The starting design is a 78-residue minibinder that sets one helix and one strand against its target, the import inner membrane translocase subunit Tim44 from a Nitrospirota bacterium (possibly a single domain of it).

Target: MDIFFRIQAAWMNRDLSSLTPLLSDEMKTIFQADIDTHKREKKINRIENIAVRTVEITEAWQESGQDLITARFYANLLDYTVDDSTGEVITGSKTEPVKFEEYWTFTRPVGNNLWKLSAITQG

Starting design: LDDREAMYGIFAESLKRNGELEIIFLNGSRFFVEYEDNILIIYDIDEDDNEYPAAEEEVPDENLKETLKEIFKELLSR

This is the structural model for those sequences.
């Protein structure tokens, strides 16, 4: 199971516990804050039928003992948010795919080490 | 620096889910990949969007990630 699809699954489950080794400390903090907000607002964001169309490697470099790579993901998917208690769709559509475009930056300590997600930016 | 290692798991899962994927590497090399019924086909895409056969192999799902690594290692070394 690769990091991109595992992160999406954990986001939908509002639980990062299985992802601890795959996220940088900063990304854990950012995701956890957003998850906590969704829990308080009683919302679940559903991301389904992920069809990645293009993966483009846009940058690769080293700094401060880390390897870094940025990839652009272009995908079609279902993206909707439901009320936690009723299951009713609050935003988005269960049936009409949307375009997804994000730039994900991965990092690892230089060498044969595991990659972690360190940043996401919108296109 | 092997800037592609992080990505091959994503390539394989995307192909298993959707059967096709466009991959653009840092040097600008573009490929279109199809995967159906354990048949992997890779096309090299030029600047004018013309497709040229680059590889074709029978690959079961469990071998797809490592096979992609080996093929692209070869294709990108040309």
């Amino acid at each position: 199971m690769d990091i991109f699809f595992r992160i999406q699954a954990a986001w939908m489950n509002r639980d990062l516990s299985s992802l601890t080794p795959l996220l940088s400390d900063e990304m854990k903090t950012i995701f956890q804050a957003d998850i906590d907000t969704h829990k308080r607002e009683k919302k679940i964001n559903r991301i389904e039928n992920i069809a990645v169309r293009t993966v483009e490697i846009t940058e690769a470099w080293q700094e401060s003992g880390q390897d870094l790579i940025t990839a652009r993901f272009y995908a079609n998917l279902l993206d909707y948010t439901v009320d936690d208690s009723t299951g009713e769709v609050i935003t988005g559509s269960k049936t009409e795919p949307v375009k997804f475009e994000e730039y994900w930056t991965f990092t690892r300590p230089v060498g044969n080490n595991l990659w972690k997600l360190s940043a996401i930016t919108q296109g | 620096l092997d800037d592609r290692e992080a990505m091959y798991g994503i390539f394989a899962e995307s192909l298993k889910r959707n059967g096709e994927l466009e991959i653009i590497f840092l040097n600008g090399s573009r490929f279109f990949v199809e995967y159906e019924d354990n048949i992997l086909i890779i096309y090299d895409i030029d600047e004018d969007d013309n497709e040229y056969p680059a590889a074709e192999e029978e690959v079961p799902d469990e071998n797809l990630k490592e096979t992609l690594k080996e093929i692209f290692k070869e294709l990108l070394s040309r």

The binder's first strand pairs with the target's, with E22 and I24 making backbone hydrogen bonds to target R53, V55 and I57. Alongside, the binder's helix lays M7, I10 and F11 on a largely hydrophobic patch that includes target F4, V55, I57 and F73.

All structures and binding effects here are computed, and however believable, none has been measured. Each mutant carries two swaps in the binder and is compared with the baseline, the best design so far.

## Mutant 1

Binder G9 grazes target D2, and binder L26 rests on target I57 through A60. What follows from G to K at position 9 and L to F at position 26?

Prediction: This is a far poorer predicted binder, with no reliable placement on the target. Both swaps add bulk, so crowding at either site is possible.

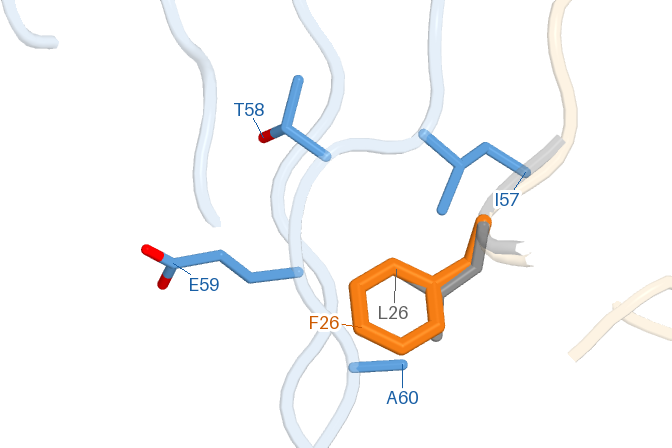
L to F at position 26 beside target I57 to A60, with the old side chain gray, the new one orange and the target blue. Throughout, dashed lines are the polar contacts of just the one model drawn; the discussion ignores those that don't recur across predictions.

## Mutant 2

Binder E13 leans on target F5, while binder I23 skims target V55. How do E to H at position 13 and I to F at position 23 fare?

Prediction: The pair makes a much poorer predicted binder that finds no convincing pose. A ring may fit badly at either site.

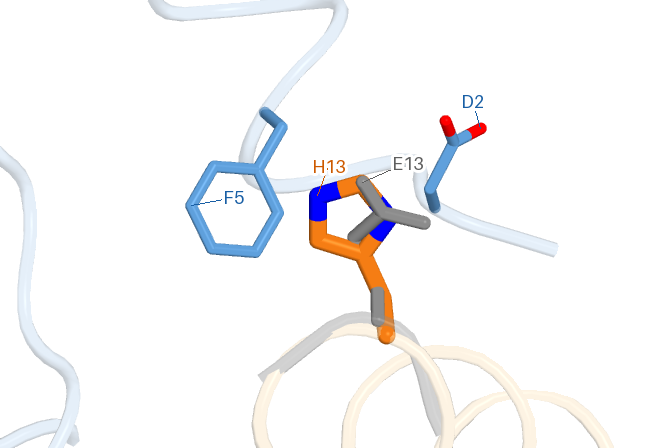
E to H at position 13, near target D2 and F5.

## Mutant 3

Binder D3 touches target A60 and I69, and binder D49 makes no lasting contact. What about D to Y at position 3 and D to G at position 49?

Prediction: Predicted binding is about the same, and the baseline stays. Y3 also reaches target I57, but binder F25 loses that residue, perhaps canceling the gain. G49 remains out of contact.

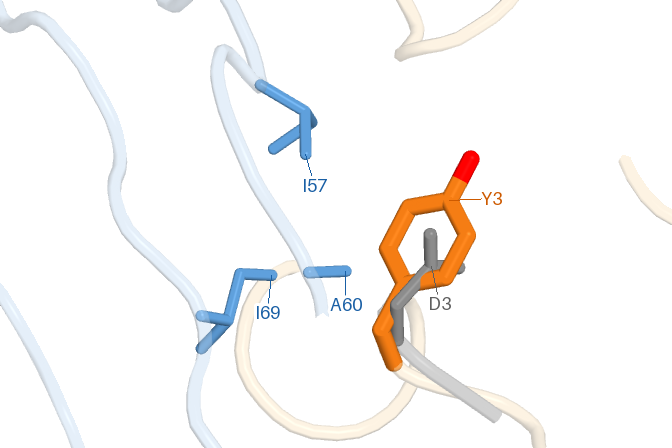
D to Y at position 3, with target I57, A60 and I69.

## Mutant 4

Binder E13 meets target F5, and binder L26 lies along target I57 through A60. What comes of E to R at position 13 with L to F at position 26?

Prediction: A far poorer predicted binder results, without a dependable pose. F26 has now appeared in two such mutants, suggesting its ring is unwelcome, though it is never tested alone.

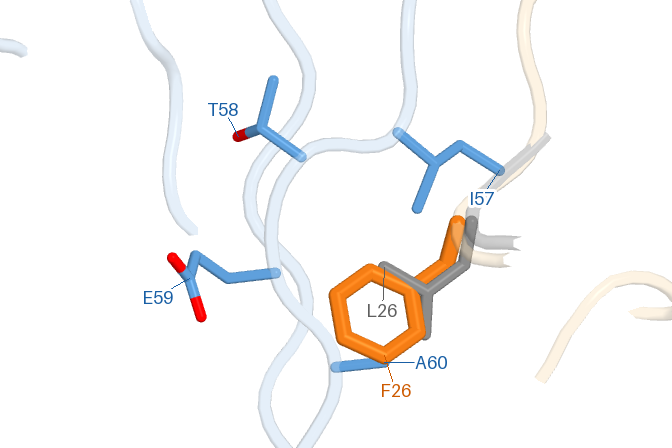
L to F at position 26, against target I57 to A60.

## Mutant 5

Binder F11 covers target V55. Binder I24 touches target T54 and E56 while pairing the strands. How do F to I at position 11 and I to F at position 24 compare?

Prediction: The mutant is a much poorer predicted binder. F24 keeps the old contacts, but I11 hardly reaches target V55. Despite gains elsewhere, binder L21 leaves target V52 and T54, and binder E22 loses its hydrogen bond to T54, suggesting a loosened strand.

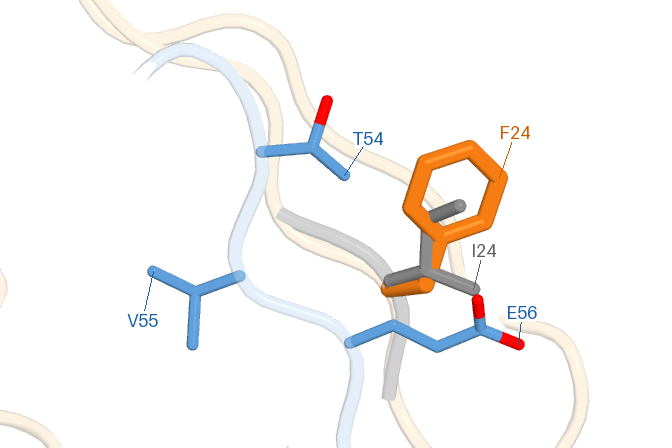
I to F at position 24, with target T54, V55 and E56.

## Mutant 6

Binder E5 has no steady partner, and binder L26 spans target I57 through A60. What do E to D at position 5 and L to I at position 26 do?

Prediction: This is neither a better nor a poorer predicted binder. D5 stays free, and I26 keeps target T58 through A60 but drops I57. Binder D3 and M7 also release target A60 and F73, respectively, at little apparent cost.

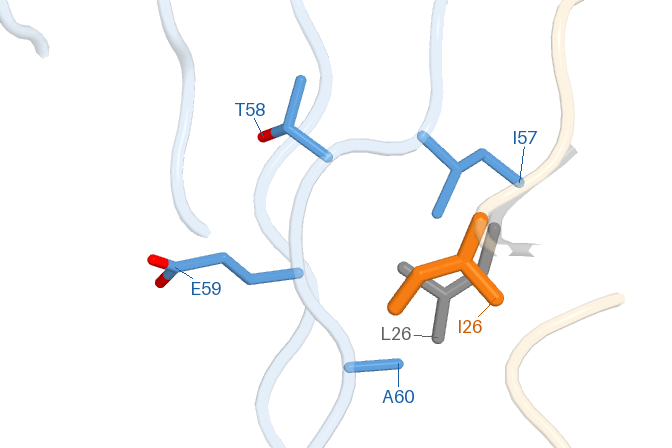
L to I at position 26, beside target I57 to A60.

## Mutant 7

Binder E13 rests on target F5, and binder S14 brushes target F5 and V52. What happens with E to I at position 13 and S to F at position 14?

Prediction: The design becomes a far poorer predicted binder, its placement uncertain. A ring may overfill serine's space, although every mutant replacing E13 has also lost its pose.

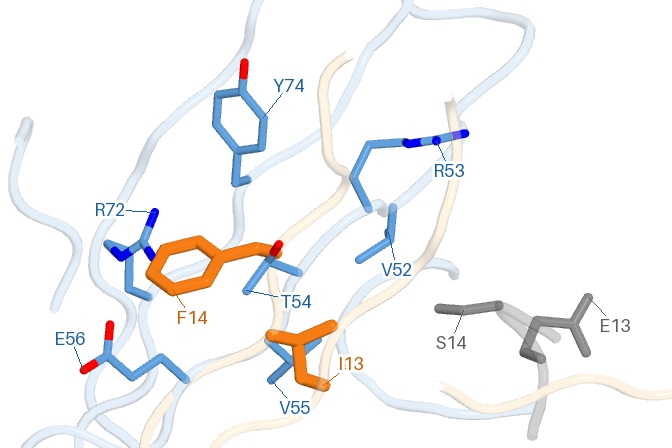
E to I at position 13 and S to F at position 14, overlaid on the baseline pose near target V52 to E56.

## Mutant 8

Binder I10 nestles against target D2, F4 and F73, and binder L21 against target V52 and T54. What is the effect of I to V at position 10 and L to A at position 21?

Prediction: It is a much poorer predicted binder, and no trustworthy pose emerges. Both swaps shorten hydrophobic side chains, plausibly leaving gaps.

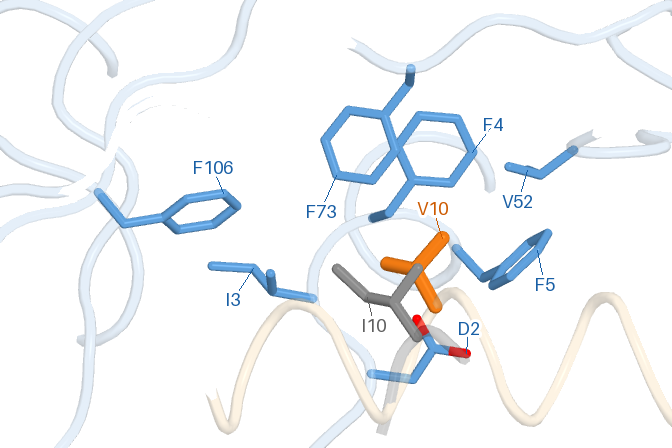
I to V at position 10, among target D2, F4, F5 and F73.

## Mutant 9

Binder I10 contacts target D2, F4 and F73, while binder S14 just reaches target F5 and V52. What of I to R at position 10 and S to M at position 14?

Prediction: Lacking any reliable pose, this is a far poorer predicted binder. Arginine may bury a charge among aromatic rings, and methionine may need too much room.

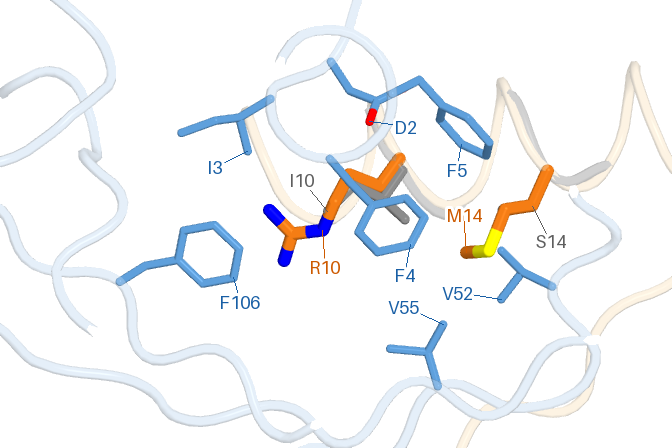
I to R at position 10 and S to M at position 14, overlaid on the baseline pose near target F4, F5 and V52.

## Mutant 10

Binder E22 pairs with the target strand and hydrogen-bonds to target T54, and binder F25 touches target I57. Where do E to L at position 22 and F to H at position 25 lead?

Prediction: They give a much poorer predicted binder with no settled placement. Leucine's side chain cannot hydrogen-bond, and histidine is more polar than phenylalanine, so either could undermine the strand.

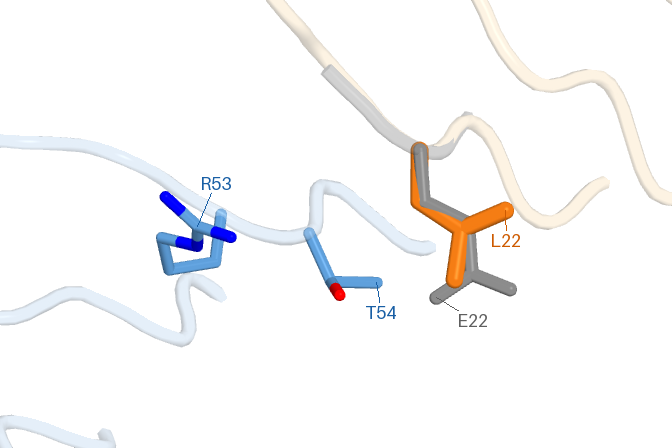
E to L at position 22, overlaid on the baseline pose by target R53 and T54.

## Mutant 11

Binder E5 makes no steady contact, and binder G9 only skims target D2. How does the design respond to E to D at position 5 and G to P at position 9?

Prediction: This is a better predicted binder and becomes the baseline, carrying both swaps. D5 grazes target W115, while P9 and binder E13 now meet target D2. Since D5 brought no gain in mutant 6, proline's compact, rigid ring is the likelier contributor, though it is not isolated.

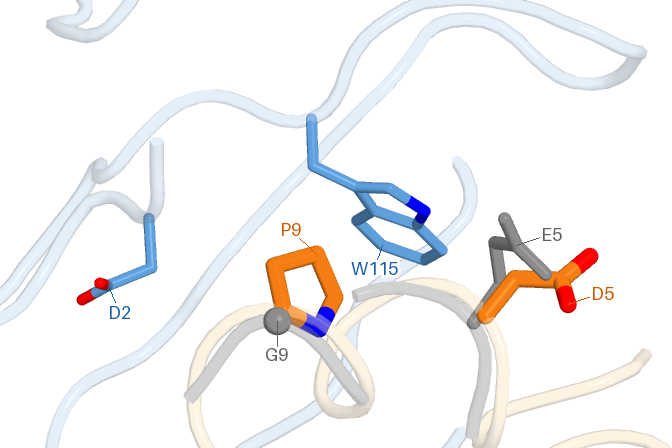
G to P at position 9 and E to D at position 5, with target D2 and W115.

## Mutant 12

Binder R17 lies against target F5, and binder L26 against target I57 through A60. What follows from R to K at position 17 and L to V at position 26?

Prediction: The result is a poorer predicted binder. V26 touches target E59 and makes a backbone hydrogen bond to target I57, but K17 has no steady partner. Arginine's flat end group may suit target F5 better than lysine's amine.

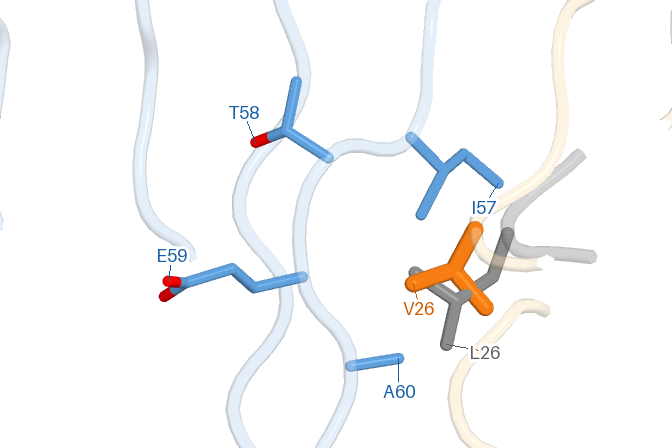
L to V at position 26, alongside target I57 to A60.

## Mutant 13

Binder A6 touches target W115, and binder L26 runs along target I57 through A60. What do A to L at position 6 and L to P at position 26 bring?

Prediction: Together they make a better predicted binder, and both enter the baseline. L6 reaches target I69 and F106 as well as W115, while P26 keeps only target I57. Leucine may fill a hydrophobic hollow and proline may stiffen the loop, but their shares cannot be separated.

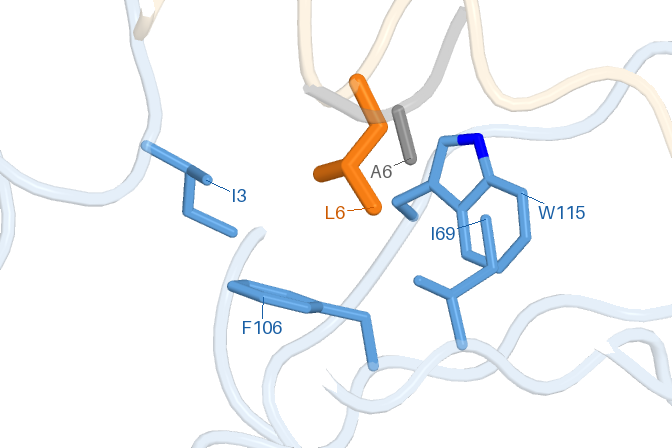
A to L at position 6, among target I3, I69, F106 and W115.

## Mutant 14

Binder S14 lightly touches target F5 and V52, and binder R17 leans on F5. How do S to N at position 14 and R to K at position 17 fare?

Prediction: This mutant is a poorer predicted binder. N14 settles on target V52, and K17 trades target F5 for a hydrogen bond to the backbone of target I50. Both K17 mutants lose that F5 contact, hinting that it matters.

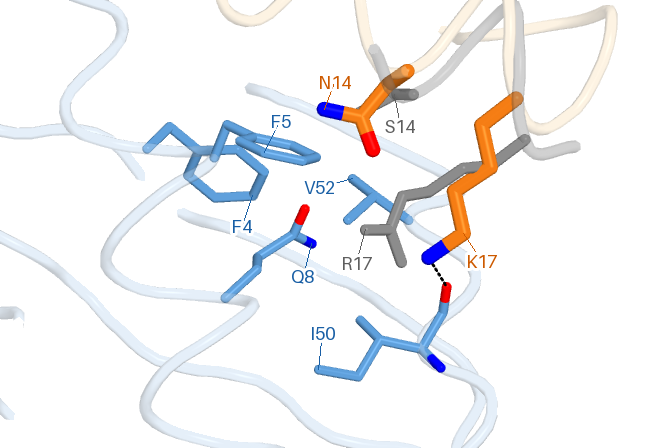
S to N at position 14 and R to K at position 17, near target F5, I50 and V52.

## Mutant 15

Binder D2 grazes target R108 and W115, and binder E20 grazes target V52 and R53. What about D to W at position 2 and E to H at position 20?

Prediction: Predicted binding is essentially unchanged, so the baseline stands. H20 only brushes target V52. W2 lies on target A60, I69 and W115, but binder L1 leaves target A60, W61 and Q62, which looks like an even trade.

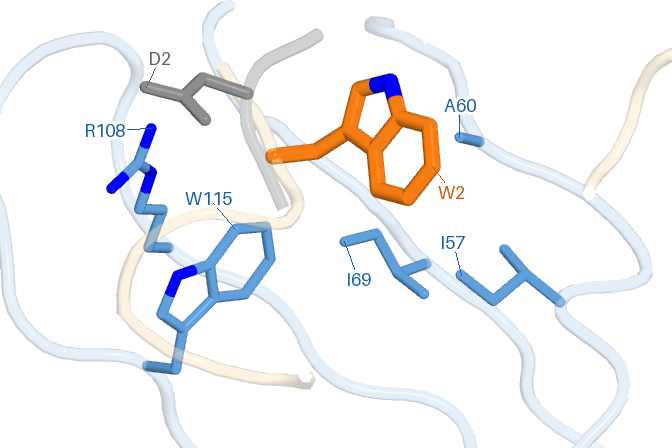
D to W at position 2, with target A60, I69, R108 and W115.

## Mutant 16

Binder D3 touches target I69, and binder I10 meets target D2, F4 and F73. What comes of D to R at position 3 and I to L at position 10?

Prediction: A poorer predicted binder emerges. R3 moves to target D67 and W115, and L10 exchanges target D2 for F5 and V55. Binder L1 loses target A60 through Q62, as it did harmlessly before, so the contacts do not clearly explain the decline.

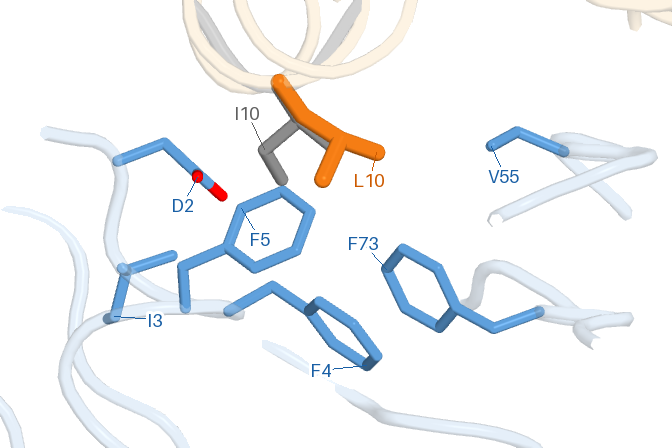
I to L at position 10, with target F4, F5, V55 and F73.

## Mutant 17

Binder I10 sits against target D2, F4 and F73, and binder P26 against target I57. What happens with I to Y at position 10 and P to L at position 26?

Prediction: This is a far poorer predicted binder. L26 touches target I57 through E59. Y10 keeps target F73, reaches W104 and hydrogen-bonds to Q8, but leaves D2 and F4, and binder P9 also loses target D2. Leucine served at position 26 earlier, so an oversized tyrosine is the likelier cause.

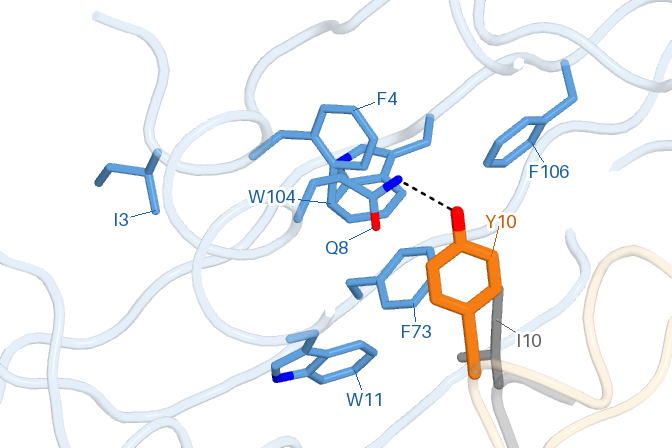
I to Y at position 10, among target F4, Q8, F73 and W104.

## Mutant 18

Binder D5 has no lasting contact in this baseline, and binder S14 skims target F5 and V52. What do D to L at position 5 and S to L at position 14 do?

Prediction: They yield a much poorer predicted binder. L5 finds no partner. L14 presses on target F5 and V52, while binder P9 and I10 lose target D2, and I10 also loses target F4. The larger side chain may wedge the helix away.

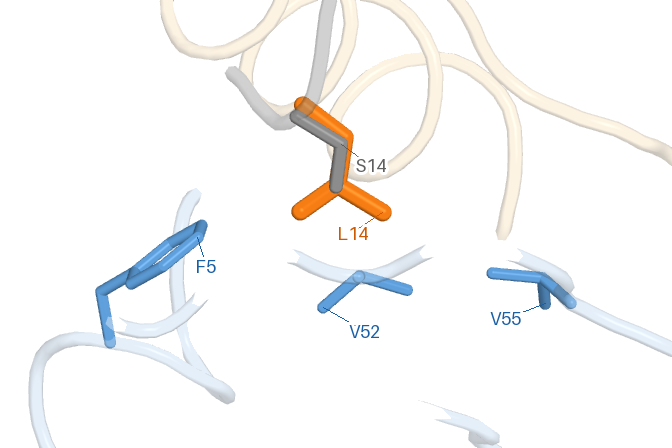
S to L at position 14, with target F5, V52 and V55.

## What this target wants

Mutant 13 is the best design overall and a better predicted binder than the start. It carries E to D at position 5, A to L at position 6, G to P at position 9 and L to P at position 26.

Final design: LDDRDLMYPIFAESLKRNGELEIIFPNGSRFFVEYEDNILIIYDIDEDDNEYPAAEEEVPDENLKETLKEIFKELLSR

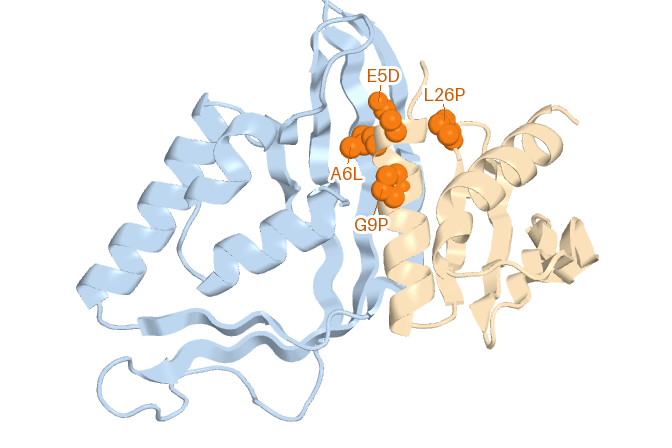
The final complex, with the target pale blue, the binder pale orange and the changed side chains as orange spheres.

Because swaps always come in pairs, preferences at single positions remain inferences. The predictions favor a binder strand paired through E22 and I24, with E22 hydrogen-bonded to target T54 and hydrophobic L21 and F25 on either side. On the helix, they favor fitted hydrophobic side chains: L6 against target I69, F106 and W115, M7 against I57 and A71, I10 against F4 and F73, and F11 against V55. They also favor compact P9 by target D2, a small residue at position 14, and E13 and R17 on target F5.

Binder positions 2, 3 and 26 appear more tolerant, though phenylalanine at 26 occurs only in far poorer predicted binders. The predictions argue against replacing I10 or E13, enlarging S14, shrinking F11 or L21, and adding contacts that displace those already holding the helix and strand.